Researcher: The target is a bacterial O-methyltransferase, with this sequence: MEFVNTNVEKYLNEIIPERDSVLTEMEMFAEKKDFPIIGPLVGRLLYIVTKGAGARRVLELGSGFGYSAYWFAKAVGKDGTVVCTEGSEENQELAQGFFRRGRITERIEFLVGDALKLIDKLDGEFDIVFVDIDKASYPKALKKAVHKIRKGGLLIADDVLWKGKIFDKKPDADTAGILTFNRLLYTSKDLFTSIVPVRNGISISLKL

The starting minibinder is: SGLSPGERIARDRAIAYALMDLFEEIGPKDAERKKLVRKYGEGATPREKDLKAQIDALMRQVEALMSLQ

Folding the sequences together gives this model.
């Protein structure tokens, strides 16, 4: 069974508006470099959820060259903040270039380092924490993130259906990490969760 | 003597937390192994082979816990 019919994704990609020039450039750059990004269908979902929640402070665990952060930055507006974490200084430099052209630099705090160590050093709570790091690290990310989300805030994770690898009878470490994460979400006393089957699966969890 | 719905959730949570503890150990080892594979190729270094063996041993524990769910 396919999680998302490829014709459905094709149709949706054909009918959505073109993004602004900066997002379009990021999408072309990612395609040319074979760099994984969430893509515009998920980006639009993140915008809607962030804007609808009135979120002002977003934390990303795993920012890459800033594609998802750009969507969050547009949604939180000029008075909001997106705290990015990324292991690569090269990706930070790329992201800063895109953010400058998009006139959103003032909304970004971009930290280079291990996301799971950096999160321990961040003060206060966030309205949204977005998880998009190595998949075997998802359970640890959840453990740390849940305490950083305000009551009524959201935990959002990419790749939680892993293009059907969740059905593998003998999962590898990445797949087992995702399966463990999904189990933790649905057994949690602190989170109310729905997994949305768009692209590689997005979990959206409300902090109770 | 079966488990109530609440008791099943509590047991499943305990299993999930045990799995989470295993992944705190697996995660860093897997990240290092992937870097070595990217740089030198799979099976190319003694360190990568050692990490793979350690991960495989931990994954057997993961598989055992998952079978309880």
């Amino acid at each position: 069974m396919e999680f998302v019919n490829t014709n459905v994704e094709k149709y949706l990609n054909e009918i959505i508006p073109e993004r602004d020039s900066v997002l379009t450039e990021m999408e072309m750059f990612a395609e040319k470099k074979d760099f994984p990004i969430i893509g515009p269908l998920v980006g639009r979902l993140l915008y809607i959820v962030t804007k609808g929640a009135g979120a002002r402070r977003v934390l990303e665990l795993g920012s890459g060259f800033g594609y998802s952060a750009y969507w969050f930055a547009k949604a939180v507006g000029k008075d909001g903040t997106v705290v990015c974490t990324e292991g690569s200084e090269e990706n930070q430099e790329l992201a800063q270039g895109f953010f400058r052209r998009g006139r959103i630099t003032e909304r970004i705090e971009f930290l280079v380092g291990d996301a799971l160590k950096l999160i321990d050093k961040l003060d206060g709570e966030f309205d949204i924490v977005f998880v998009d790091i190595d998949k075997a690290s998802y359970p640890k990310a959840l453990k740390k993130a849940v305490h950083k989300i305000r009551k009524g805030g959201l935990l959002i994770a990419d790749d939680v259906l892993w293009k059907g690898k969740i059905f593998d009878k003998k999962p590898d470490a990445d797949t087992a990490g995702i399966l463990t994460f999904n189990r933790l979400l649905y057994t949690s006393k602190d989170l109310f969760t729905s997994i949305v089957p768009v692209r590689n699966g997005i979990s959206i969890s409300l902090k109770l | 003597s079966g488990l109530s719905p609440g008791e099943r959730i509590a047991r499943d949570r305990a299993i999930a937390y045990a799995l989470m503890d295993l992944f705190e150990e697996i995660g860093p080892k897997d990240a290092e192994r992937k870097k070595l594979v990217r740089k030198y190729g799979e099976g190319a270094t003694p360190r990568e082979k050692d990490l793979k063996a350690q991960i495989d041993a931990l994954m057997r524990q993961v598989e055992a816990l998952m079978s309880l769910q």

Modeller: All structures and outcomes here come from computation, and none from experiment.

Researcher: What does L19T/Q69E do to the binder?

Modeller: It ranks worse than the starting design, our template. On the binder's first helix, T19 still touches the target's T180. At the tail, E69 replaces a hydrogen bond to the target's R183 with a salt bridge, but the binder's D12 loses its own bridge to that arginine. The acids may compete, though neither mutation is tested alone.

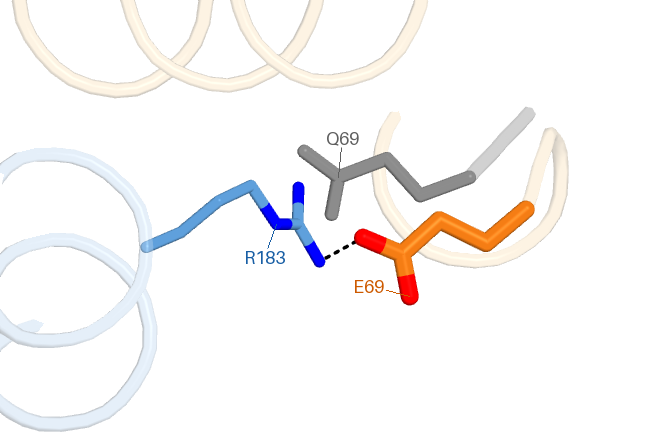
Q69E beside the target's R183, with the old side chain in gray, the new one in orange and target residues in blue. Each close-up shows one of several predicted models, with close polar atoms joined by dashes; the text goes by what most predictions agree on, which may be fewer bonds.

Researcher: What about I26V, on the same helix?

Modeller: It ranks about level with the template. Both side chains only graze the target's A173, so trimming a methyl group probably changes little.

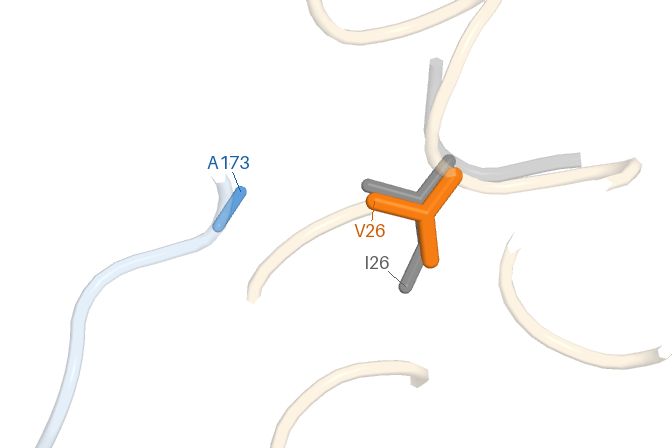
I26V near the target's A173.

Researcher: And M20I?

Modeller: Predicted affinity falls. Like methionine, isoleucine lies against the target's P139 and L184, but the binder's A16 loses touch with the target's R183, and its M66 with the target's A176. Branching near the backbone may seat the helix less well.

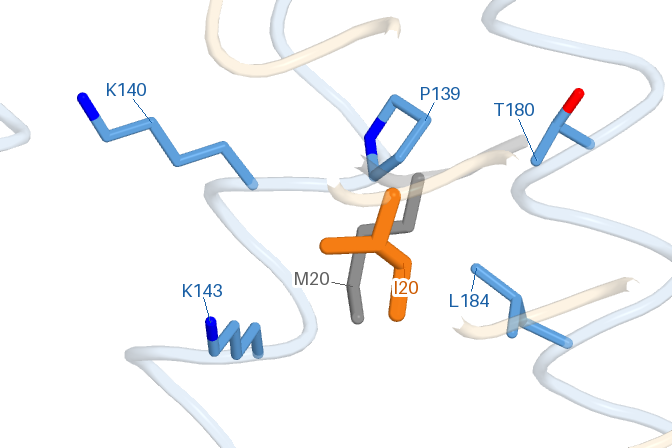
M20I with the target's P139, K140, K143, T180 and L184.

Researcher: How does E63D fare, on the second helix?

Modeller: The prediction is essentially unchanged, and the template stays. Glutamate only brushes K170 in a target loop, and the shorter aspartate has no consistent partner, so there seems little to lose.

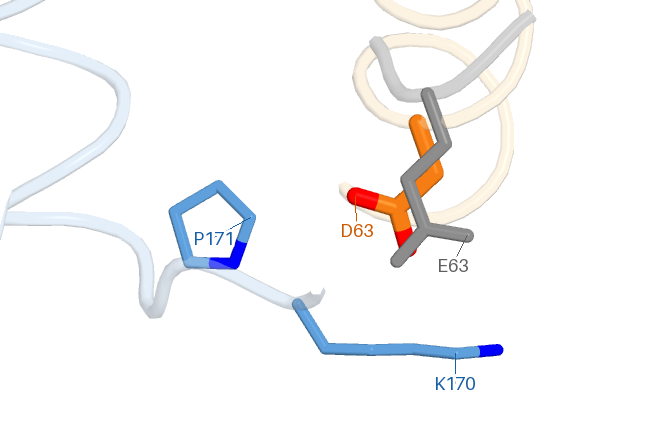
E63D near the target's K170 and P171.

Researcher: What happens with F23W?

Modeller: That mutant scores below the template. The binder's F23 rests on a largely nonpolar patch formed by the target's A136, P139, A176, G177 and T180. Tryptophan covers it too and hydrogen-bonds to T180, while the binder's M66 gains contacts. However, the D12 salt bridge goes, as do A16's contacts with the target's R183 and L184. The larger ring may displace the helix.

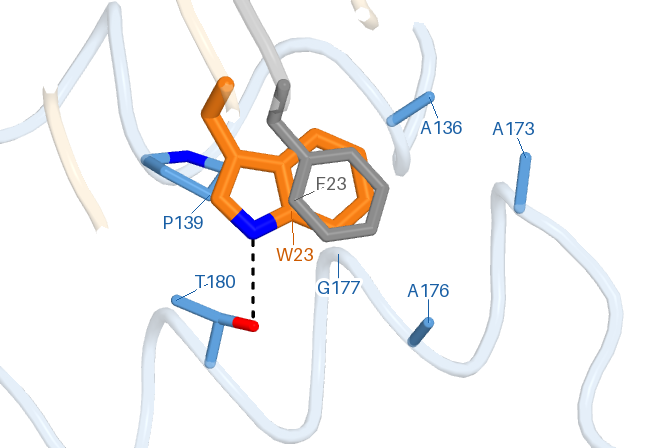
F23W with the target's A136, P139, A173, A176, G177 and T180.

Researcher: And D30N?

Modeller: It is predicted to boost binding, and becomes the template. The binder's D30 sits close to the target's D174, negative against negative. Asparagine is similar in size but neutral, hydrogen-bonds to D174 and touches the target's A136. Turning repulsion into a bond plausibly outweighs a lost contact between the binder's A16 and the target's R183.

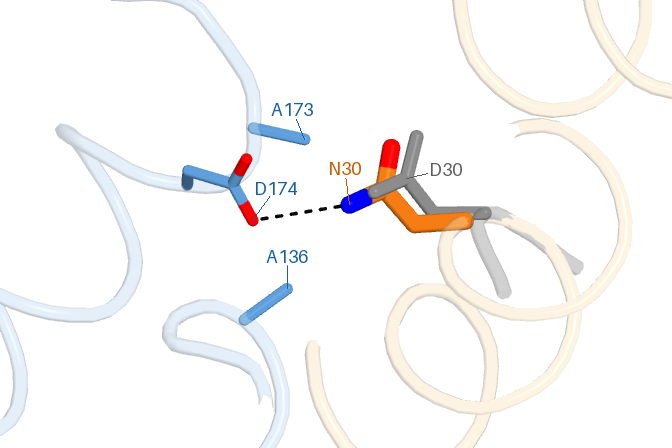
D30N with the target's A136, A173 and D174.

Researcher: What does R13H do?

Modeller: It ranks worse. The binder's arginine hydrogen-bonds to the backbone of the target's T187 and lies against K189, despite their shared charge. Histidine avoids that repulsion and still bonds to T187, but gives up the backbone bond and the K189 contact. Arginine's reach may matter more than the charge penalty.

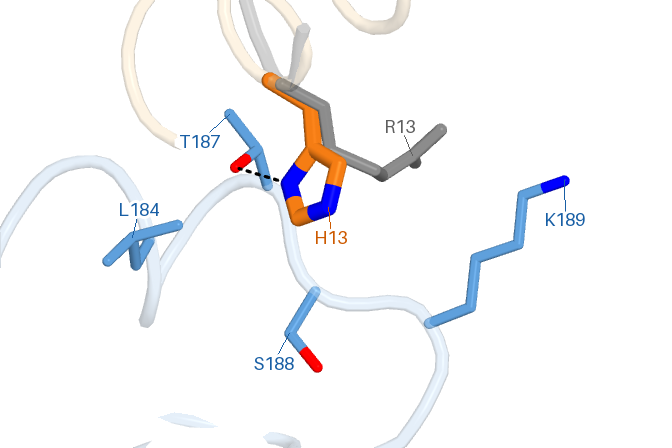
R13H with the target's L184, T187, S188 and K189.

Researcher: How about M20Q?

Modeller: Predicted affinity rises, and Q20 joins N30 in the template. Glutamine keeps methionine's contacts with the target's P139, K143 and L184, and adds a hydrogen bond to the backbone of P139. Unlike isoleucine, it is unbranched near the backbone, so it probably preserves the fit while supplying a polar tip.

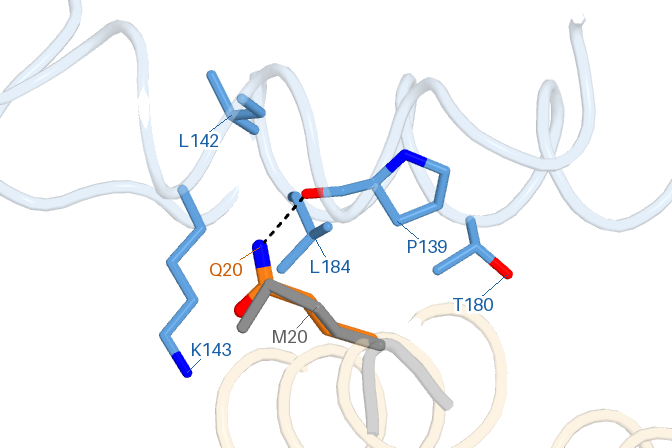
M20Q with the target's P139, L142, K143, T180 and L184.

Researcher: And F23M?

Modeller: There is no clear predicted change, so F23 stays. Methionine covers the same target patch. A few contacts appear elsewhere, while the binder's Q20 loses touch with the target's K143. An aromatic ring seems unnecessary if a flexible nonpolar chain can fill the space.

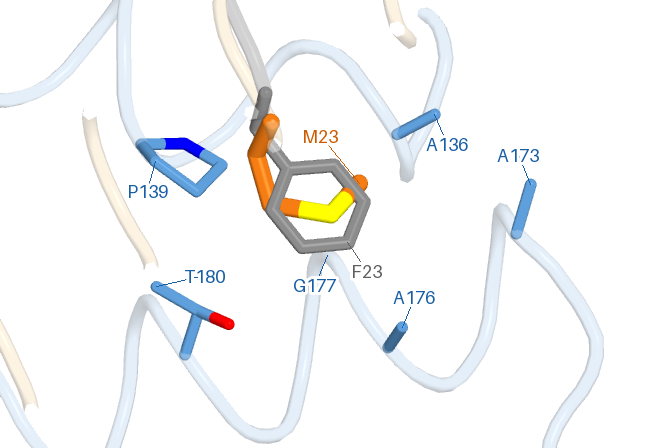
F23M with the target's A136, P139, A173, A176, G177 and T180.

Researcher: What comes of Y17L/A31I?

Modeller: The pair ranks better and is carried forward. Leucine keeps tyrosine's contact with the target's L184, and isoleucine rests against the target's D134, which alanine hardly reaches. The binder's R13 leaves the like-charged K189 and trades its bond to T187's backbone for bonds to T187's side chain and L184's backbone. The binder's D12 also gains a salt bridge to R183. Either mutation, or both, could be responsible.

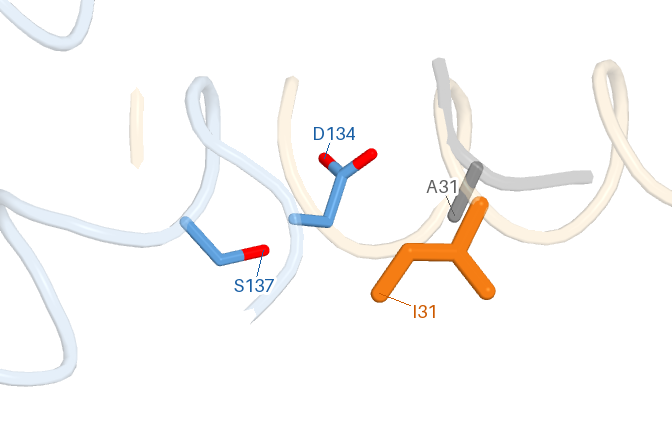
A31I with the target's D134 and S137.

Researcher: What about R13T on this template?

Modeller: It is a predicted loss. Threonine scarcely reaches the target's T187, and arginine's hydrogen bonds disappear. So do the D12 salt bridge, A16's contact with the target's R183 and L17's with L184. The long side chain may anchor this whole stretch of the binder.

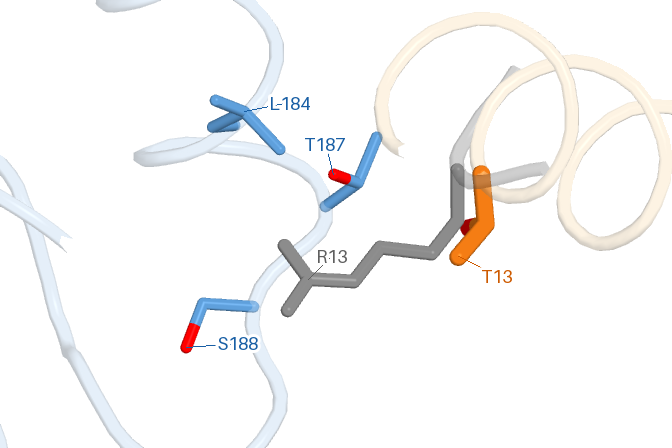
R13T with the target's L184, T187 and S188.

Researcher: And F23I?

Modeller: It scores below the template. Isoleucine keeps most of the target patch but misses T180, and the binder's Q20 loses K143. Since methionine also loses that K143 contact at no clear cost, isoleucine's shorter, branched shape is the likelier problem.

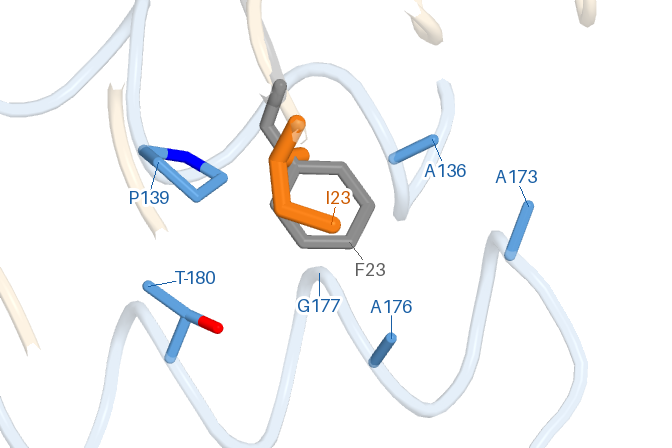
F23I with the target's A136, P139, A173, A176, G177 and T180.

Researcher: How does R13S do?

Modeller: It is predicted to diminish binding. Serine only skims the target's T187, and the binder's D12, A16 and L17 lose the same contacts as with threonine. That points to missing length rather than threonine's branching.

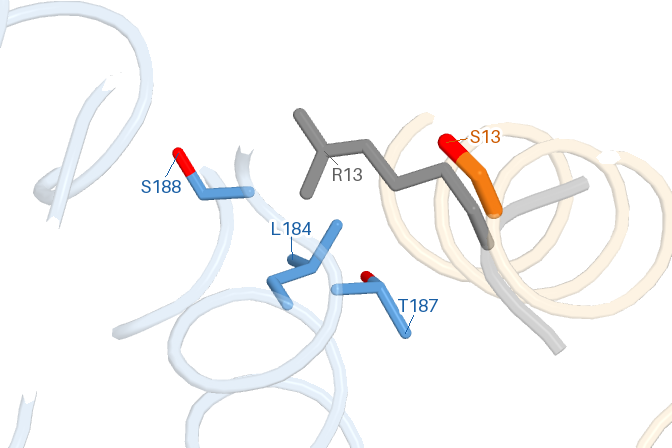
R13S with the target's L184, T187 and S188.

Researcher: What happens with A16E/L17F?

Modeller: Predicted affinity falls sharply. The binder's small A16 nestles against the target's R183 and L184, whereas glutamate leaves both and hydrogen-bonds to T187. F17 finds no lasting partner, the D12 salt bridge breaks, and R13 loses the target's L184 and S188. Crowding is plausible, but the mutations' effects cannot be separated.

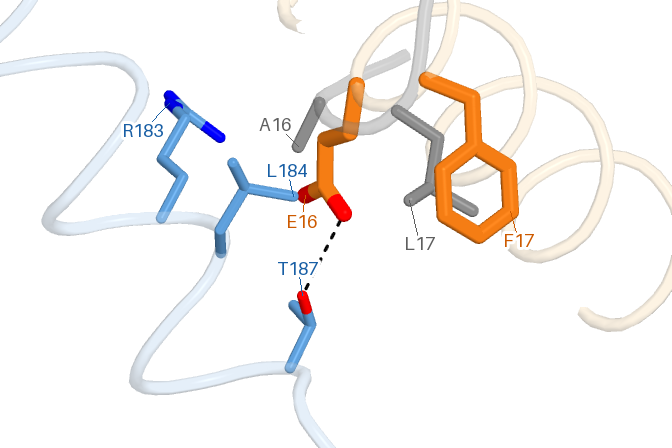
A16E/L17F with the target's R183, L184 and T187.

Researcher: And R13N?

Modeller: It ranks far worse. Asparagine makes only glancing contact with the target's T187, and the binder's D12, A16 and L17 again lose contacts. It too seems too short, though the contacts don't explain why it fares worse than serine or threonine.

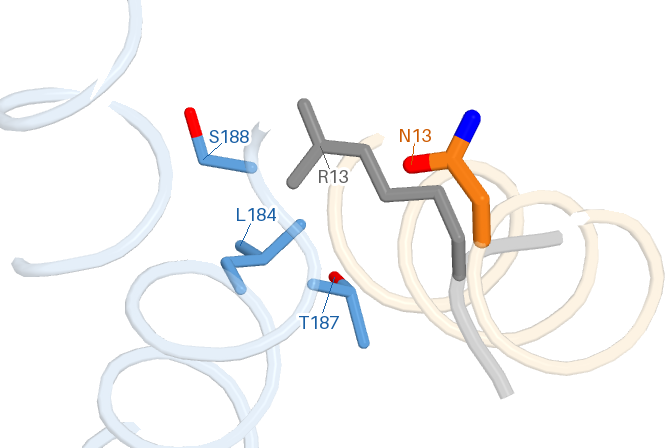
R13N with the target's L184, T187 and S188.

Researcher: Which design comes out best overall?

Modeller: The one carrying Y17L/M20Q/D30N/A31I, which ranks far above the start and has a confidently predicted interface: SGLSPGERIARDRAIALALQDLFEEIGPKNIERKKLVRKYGEGATPREKDLKAQIDALMRQVEALMSLQ

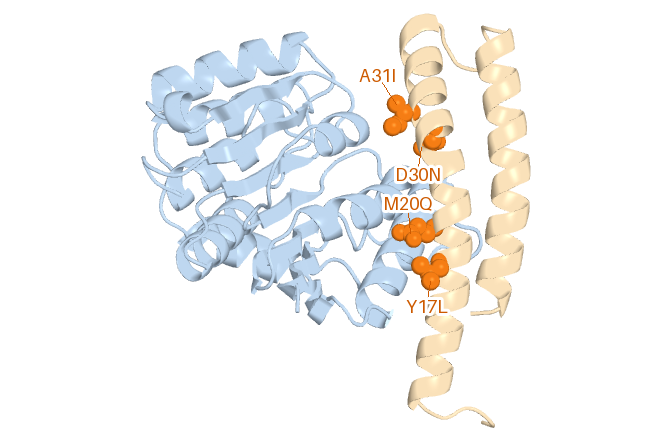
The final complex, with the target in pale blue, the binder in pale orange and side chains that differ from the start as orange spheres.

Researcher: So what does this target want from a binder?

Modeller: The predictions favor an interface carried mainly by the binder's first helix. At position 13 they favor arginine, long enough to bond to the target's L184 and T187. Position 20 suits glutamine, which reaches the backbone of the target's P139. Position 23 suits phenylalanine or methionine over the nonpolar patch, and position 30 suits a neutral hydrogen-bond donor facing the target's D174.

A small A16 with L17 and I31 is also favored, though these are tested only in pairs of mutations. Salt bridges from the binder's D12, E24 and K34 to the target's R183, K143 and D134/D174 round out the modelled interface, while positions 26 and 63 tolerate slight shortening.

The predictions disfavor shorter residues at 13, isoleucine at 20 or 23, tryptophan at 23, an acid at 30, and the pairs A16E/L17F and L19T/Q69E. A new hydrogen bond or salt bridge is not enough for a predicted gain when neighboring contacts are lost.